Side-chain swaps in an antibody Fv against a bacterial phosphotyrosine protein phosphatase

The starting design was an antibody Fv set against a bacterial phosphotyrosine protein phosphatase. All structures and outcomes here were computed, and no affinity was measured.

Target sequence: MFVCSHNRARSPTAAWVFAQLPDTETKSAGLSEYAVNRLTPELIAWAEVVFVMERAQKSKLIKLFGTMAAGKRIVVLGVRDEYECMDPGLISLLEAKSAPWRPPPRTA

Starting design: VH: QVQLQQSGPGLVKPSQTLSLTCTVAGGSVSSRNYYWSWIRQPAGKGLEWIGRILNPGSTNYNPSLKSRVTISVDTSKNQFSLRLSSVTAEDTAVYYCARSFALKGRPPNGMDVWGKGTTVTVSS VL: AIRMTQSPSSLSASVGDRVTITCQASQDVFMPLNWYQQKPGKAPKLLIYVAKNLQTGVPSRFSGSGFGTDFTFTISSLQPEDIATYYCQQVFSLPLTFGQGTKLEIK

In silico complex, binder last:
Amino acid sequence: MFVCSHNRARSPTAAWVFAQLPDTETKSAGLSEYAVNRLTPELIAWAEVVFVMERAQKSKLIKLFGTMAAGKRIVVLGVRDEYECMDPGLISLLEAKSAPWRPPPRTA
Amino acid sequence: QVQLQQSGPGLVKPSQTLSLTCTVAGGSVSSRNYYWSWIRQPAGKGLEWIGRILNPGSTNYNPSLKSRVTISVDTSKNQFSLRLSSVTAEDTAVYYCARSFALKGRPPNGMDVWGKGTTVTVSS
Amino acid sequence: AIRMTQSPSSLSASVGDRVTITCQASQDVFMPLNWYQQKPGKAPKLLIYVAKNLQTGVPSRFSGSGFGTDFTFTISSLQPEDIATYYCQQVFSLPLTFGQGTKLEIK
């Protein structure tokens, strides 16, 4: 599960990056009431891991969803709101920041 | 520059396995920079994505066909292949092979090279 | 699976007309959306990728726009060689899915 504020650039791009992995299902949402896909309790329940883009989003997520959020593994990627959706720079940054949570490339 | 050359039988009996091959000319099927895909189109109808492979062995299949479909690579012949088991008349279509980018740090570019298509008829 | 619905299913236009085709996704696909041209008896040809980017060698009269669920494909001045069926395709999530197609004819 990938979460940013408005679900227009960072979280959709991150969801796409992870969706390229085999047997991996990804969803994205936003914390704003104006988000393209607003985060819901059902989406939090569905997720094995919740990735947020900034530390403030982790705090807001926990404030809004209480104990449901507190029981989830929430990872902060540290990606600022400086990119358009699917920007090559954003894709590269998300690939680098998310690498610890992705399987390594297959060996030659 | 890169061309995809399709081969395989045009007529298949019901319950048999459809087997199609796509030969990569002017490039390498082993390149980790590309997905190698199969798409089909029933006569006068739209396009259906069957699946793709990134060599070695990373595959994605359309769930509607997953139990019946296998996509594989033969690096010695520079080919990738489609097997579709237990065919029916509903599998009658033109079958295309295509490639698309799998390159890190690049947006998805769509299917930029296509084979010419193979008309497959499933009939008793 | 994300359903892609194109409008209109068919249209006729005159040479020089501005042609607009729309594509609507059943779920958010954001930007990974492609447009293809298919002439009778031929394989599809990629025209546009990531909603708005022109594939190399594609004439500038072709353009795309949109974000989220609603996408537009435009031919600014229709040419005789543009007779074809046009397909959108989402590549945001698996399975990859195409629109049902829009058949374009010239009056």

Numbering runs sequentially along each chain, without an antibody numbering scheme; binder residues are marked heavy or light, and unmarked residues belong to the target. The light chain lay across target loops, with light F30 against N7, V36 and the helical P12, light M31 and light F67 against C85, and light P32 and light V50 against M86. Light F92 and heavy P108 met the helical W16. Heavy R52 hydrogen-bonded to Q20, while CDR-H3 reached I91 and E95. Each round altered the best design so far, the incumbent.

1. The first round combined heavy G105Y, light D28G and light F30L. The backbone of heavy G105 had hydrogen-bonded to E95, light D28 had grazed V36 and N37, and light F30 had rested against N7, P12 and V36. The set amounted to a predicted loss for binding and was discarded. No reliable pose emerged. Removing the aromatic ring or stiffening CDR-H3 could have been responsible, but the swaps could not be separated.

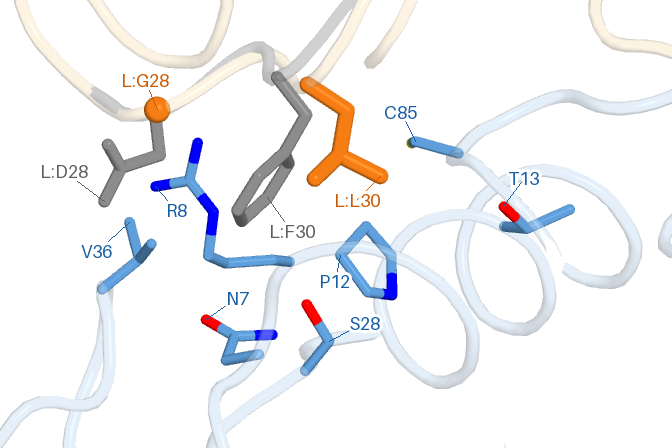
Light F30L and light D28G near N7, P12 and V36, laid onto the earlier pose, with old side chains gray, new ones orange and target residues blue. These views use one predicted model apiece and draw its polar contacts as dashes; some don't hold up in repeat predictions, and the text doesn't count them.

2. Light P32I replaced a CDR-L1 proline that lay against M86. The variant showed poorer predicted binding and was not kept. It could not be placed with confidence. Isoleucine is also hydrophobic, so the proline's compact shape or its restraint on the loop probably mattered.

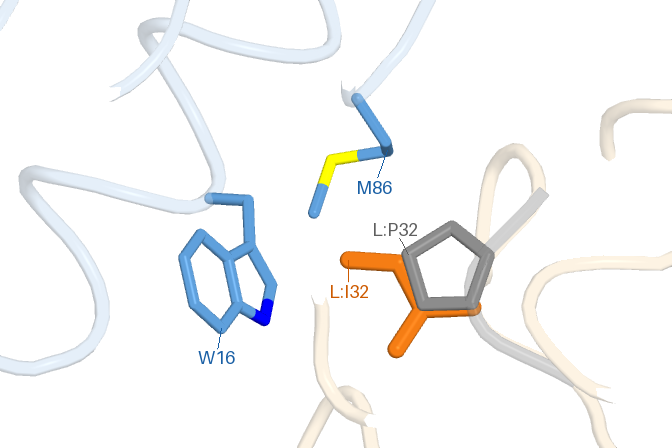
Light P32I with W16 and M86.

3. Heavy S58Y, heavy P107G and light F30W came together. The serine in CDR-H2 had only brushed P22 and target R106, the proline had contacted I91, and the phenylalanine had covered N7, P12 and V36. Carrying these swaps, the binder was improved in predicted binding and became the incumbent. Light W30 retained the old contacts and added hydrogen bonds to N7, including its backbone, as an indole NH can and a phenyl ring cannot. Heavy Y58 lay against P22 and bonded to the Q20 backbone, while heavy G107 merely skimmed W16 and I91. The pose shifted: heavy L103 gained W16 and E95, heavy P56 reached A108, and heavy K104 and heavy G105 left E95. Either new aromatic may have helped, but none of the swaps could be credited alone.

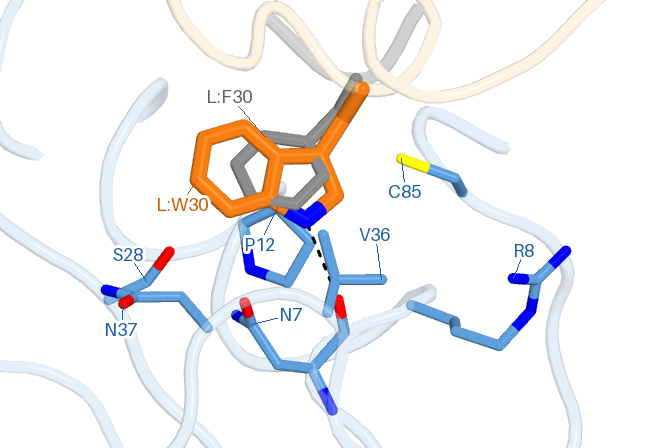
Light F30W with N7, P12 and V36.

4. Light V91H changed a CDR-L3 residue that was by then only just touching W16. With this swap, the binder was expected to hold the target more avidly, and it became the incumbent. The histidine touched W16 just as lightly, and heavy P56 lost A108. These contacts did not explain the gain.

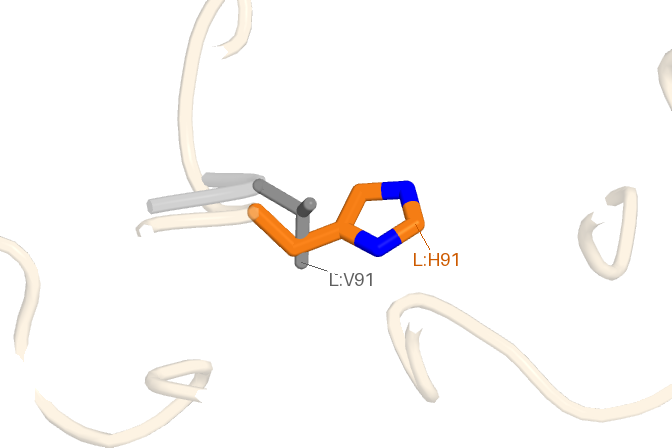
Light V91H, with no target residue near enough to be drawn.

5. Heavy Y35E replaced a CDR-H1 tyrosine that hydrogen-bonded to Q20. In the computational screen, it was predicted to weaken binding greatly and was rejected. No dependable pose was found. Glutamate is shorter and charged, and presumably reproduced neither the tyrosine's reach nor its ring's support of neighbouring loops.

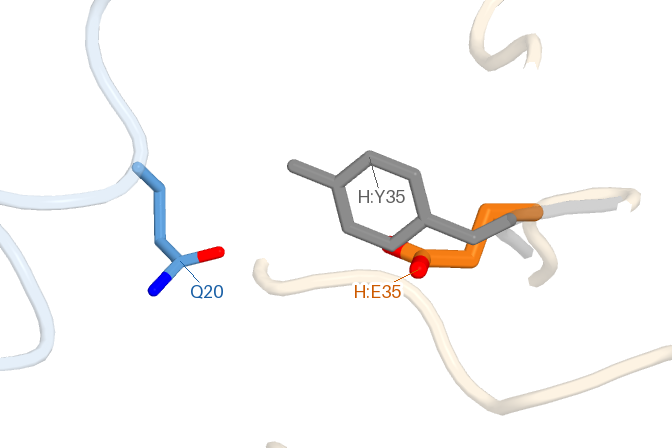
Heavy Y35E with Q20.

6. This round joined heavy Y35F, heavy L103R and heavy G107T. The tyrosine had bonded to Q20, the leucine had nestled among W16, V17, Q20 and E95, and the glycine had skimmed W16 and I91. Predicted affinity stood far below that of the incumbent, which was retained. The complex had no convincing arrangement. The missing hydroxyl, a charge in a partly hydrophobic site and a less flexible loop were all possible causes.

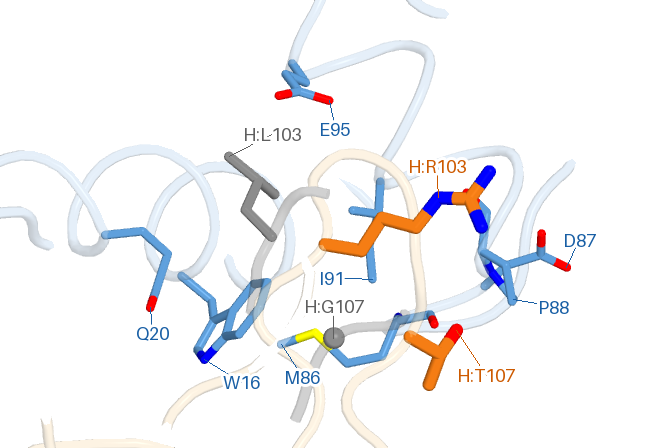
Heavy L103R and heavy G107T near W16, Q20, I91 and E95, laid onto the earlier pose.

7. Light F92N removed a CDR-L3 ring that contacted P12, W16 and M86. This proved a large predicted loss for binding, and the phenylalanine stayed. The variant lacked a trustworthy pose. A small polar amide was probably a poor substitute against such nonpolar neighbours.

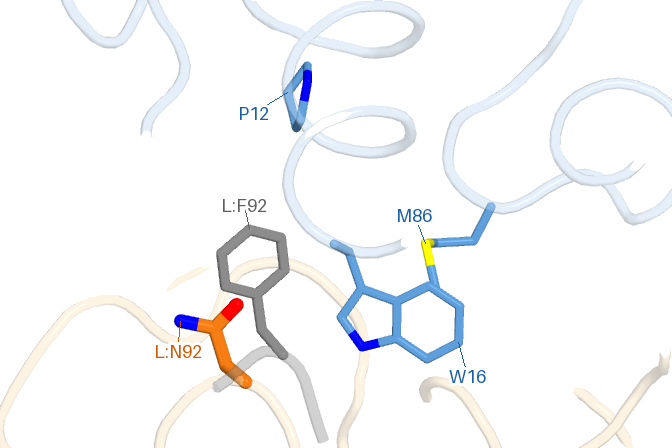
Light F92N with P12, W16 and M86.

8. Heavy Y35R, heavy L103V and heavy R106M were introduced together. They replaced, respectively, the hydrogen-bond partner of Q20, the leucine beside W16, V17, Q20 and E95, and an arginine in faint contact with I91. The variant showed much poorer predicted binding and was dropped. Its placement was unresolved. Valine may have been too short for the site, although, as in round 6, the accompanying loss of heavy Y35 could have sufficed.

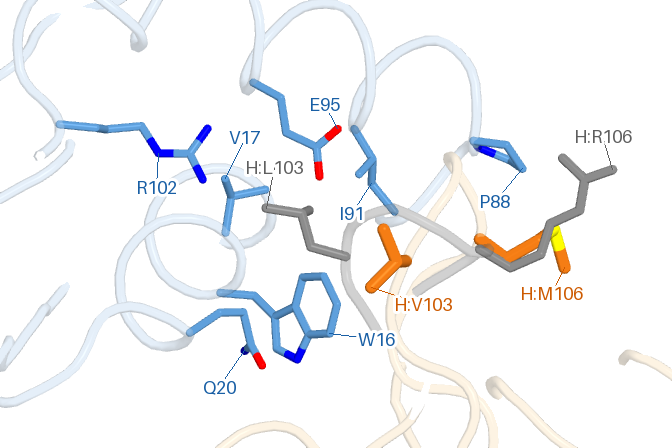
Heavy L103V and heavy R106M with W16, V17, Q20, I91 and E95.

9. Light W30H exchanged the tryptophan that bonded to N7 and lay over P12 and V36. Carrying it, the binder was severely impaired in predicted binding, so the incumbent stood. No pose was well supported. Histidine also offers a ring NH, which suggested that the indole's size and the placement of its donor mattered.

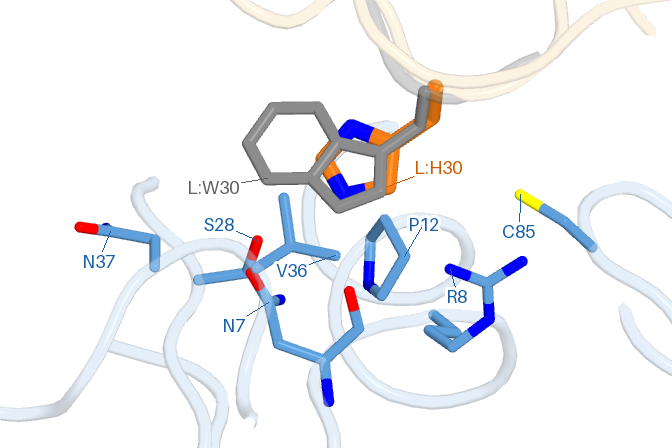
Light W30H near N7, P12 and V36, laid onto the earlier pose.

10. Light D28I altered a CDR-L1 aspartate at the fringe of V36. With it, the binder was predicted to bind more avidly, and it took over as the incumbent. The isoleucine settled against V36, probably because a branched hydrocarbon suits a valine better than a carboxylate, which is costly to strip of water.

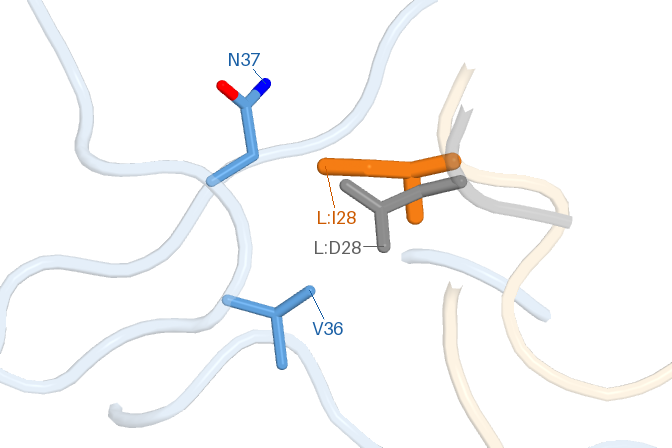
Light D28I with V36 and N37.

11. Heavy R32G was combined with light V29I and light P32I. Only the proline had a lasting target contact, with M86. The screen predicted much weaker binding, and the combination was set aside. Light I32 reached both W16 and M86, but light F92 lost those same residues. The other swapped positions still made no stable contact, and heavy G105 regained its backbone bond to E95. The isoleucine may have crowded out the phenylalanine, a reading consistent with round 2 but not isolated here.

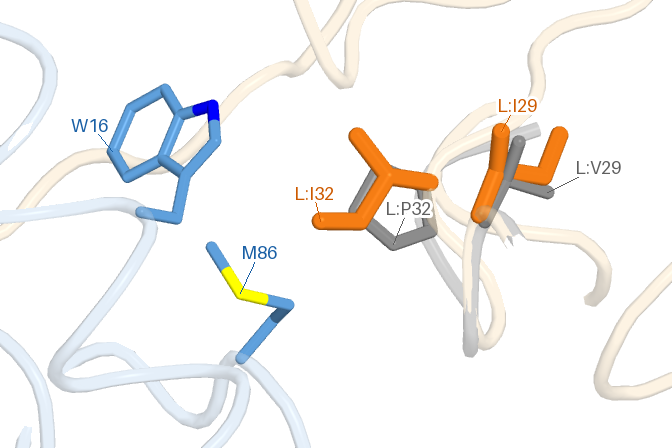
Light P32I and light V29I with W16 and M86.

12. The swaps were heavy Y58T, heavy K104G and light W30Y. The tyrosine had leaned on P22, the lysine had no persistent contact, and the tryptophan had engaged N7, P12 and V36. Modelled affinity fell far below that of the incumbent, which remained. Light Y30 bonded to N7 and the strand residue S28 and still touched P12, but lost V36 and the N7 backbone bond. Heavy T58 left P22 and only brushed target R106, heavy G104 grazed I91, and heavy P56 regained A108. Reduced aromatic coverage at either site plausibly outweighed the new contacts.

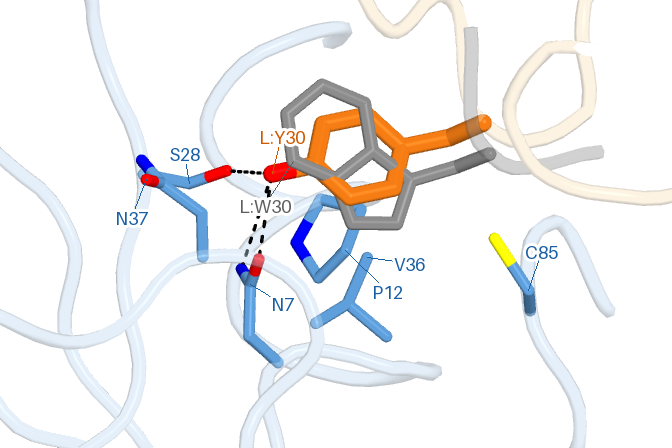
Light W30Y with N7, P12, S28 and V36.

13. Light S93P changed a CDR-L3 serine with no regular contact with the target. It represented a heavy predicted loss for binding and was not adopted. The variant could not be positioned reliably. Direct contacts offered no explanation, though proline may have distorted the backbone next to light F92.

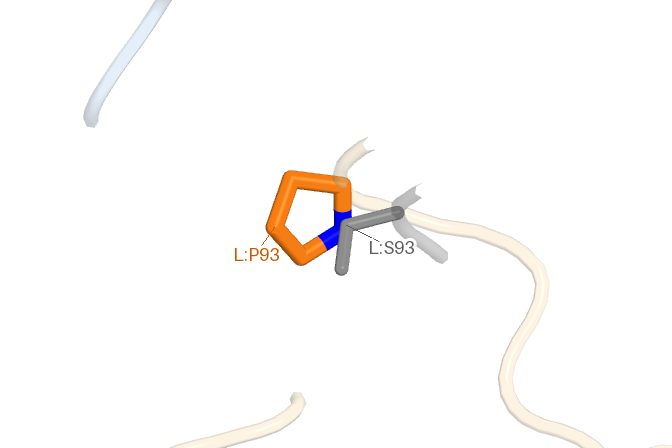
Light S93P, with no target residue near enough to be drawn.

14. Heavy R32G was tested alone, at a CDR-H1 position without a stable target contact. The variant showed essentially unchanged predicted binding and did not displace the incumbent. The glycine likewise stayed clear of the target, while heavy K104 and heavy G105 gained backbone bonds to E95 without evident benefit. The loss in round 11 therefore probably came from its light-chain swaps.

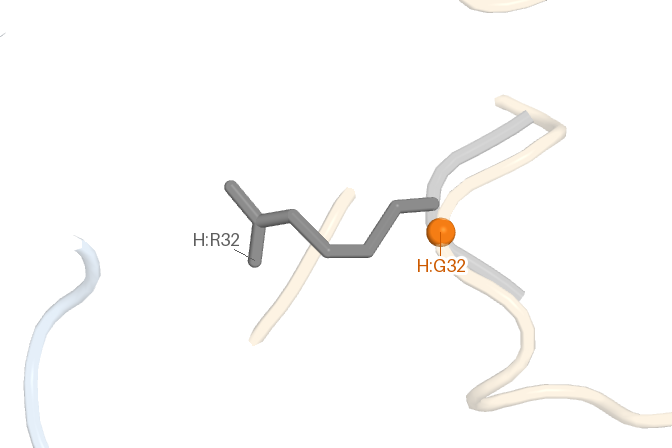
Heavy R32G, with no target residue near enough to be drawn.

15. Heavy R52N, heavy R106V and light W30A were made together. The arginines had only marginal contact with Q20 and I91, respectively, whereas the tryptophan bonded to N7 and covered P12 and V36. Carrying these swaps, the binder was greatly impaired in predicted binding and was rejected. No credible pose remained. Loss of the indole was the likeliest cause, given round 9, although the arginine swaps could have contributed.

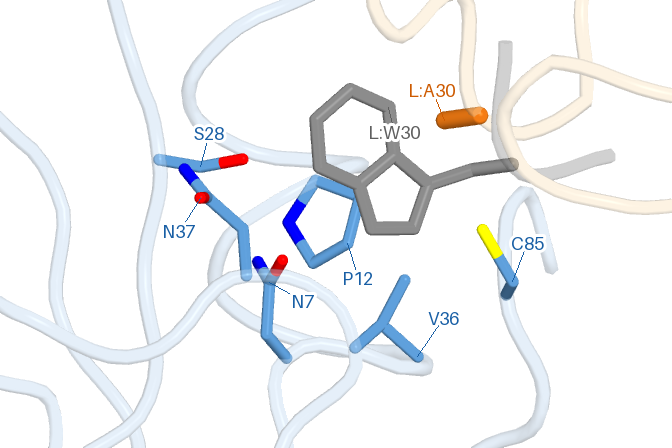
Light W30A with N7, P12 and V36.

The best design overall came from round 10 and carried heavy S58Y and P107G with light D28I, F30W and V91H. Its predicted binding was far better than that of the start, and its interface was modelled with confidence. That model also showed a salt bridge from light K52 to E84 and a backbone hydrogen bond from light H91 to W16.

Final design: VH: QVQLQQSGPGLVKPSQTLSLTCTVAGGSVSSRNYYWSWIRQPAGKGLEWIGRILNPGYTNYNPSLKSRVTISVDTSKNQFSLRLSSVTAEDTAVYYCARSFALKGRGPNGMDVWGKGTTVTVSS VL: AIRMTQSPSSLSASVGDRVTITCQASQIVWMPLNWYQQKPGKAPKLLIYVAKNLQTGVPSRFSGSGFGTDFTFTISSLQPEDIATYYCQQHFSLPLTFGQGTKLEIK

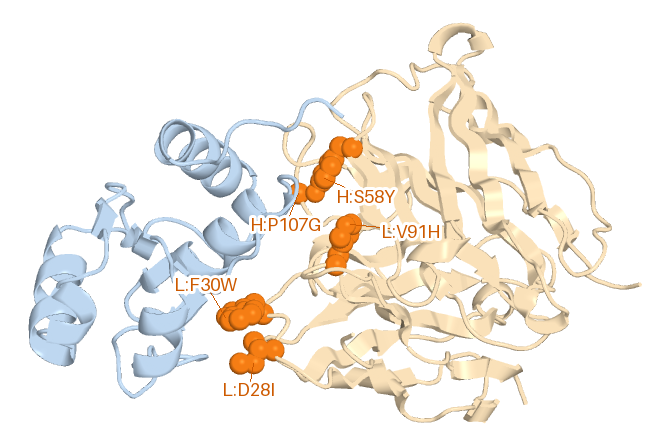
The whole final complex, with the target pale blue, the binder pale orange and side chains that differ from the start as orange spheres.

Against this target, the predictions favored nonpolar coverage with well-placed hydrogen bonds. The N7, P12 and V36 patch suited tryptophan at light 30, with a hydrophobic isoleucine beside it at light 28. The W16 and M86 surface suited an aromatic ring at light 92 and a compact proline at light 32, accompanied by heavy P108. Histidine was preferred to valine at light 91, for unclear reasons. Tyrosine was favored at heavy 35, near Q20; leucine at heavy 103 and tyrosine at heavy 58, against P22, also appeared worth keeping, though neither was tested alone. The predictions argued against smaller residues at light 30, a small polar one at light 92, isoleucine at light 32, glutamate at heavy 35 and proline at light 93, and gave little reward for extra backbone bonds to E95.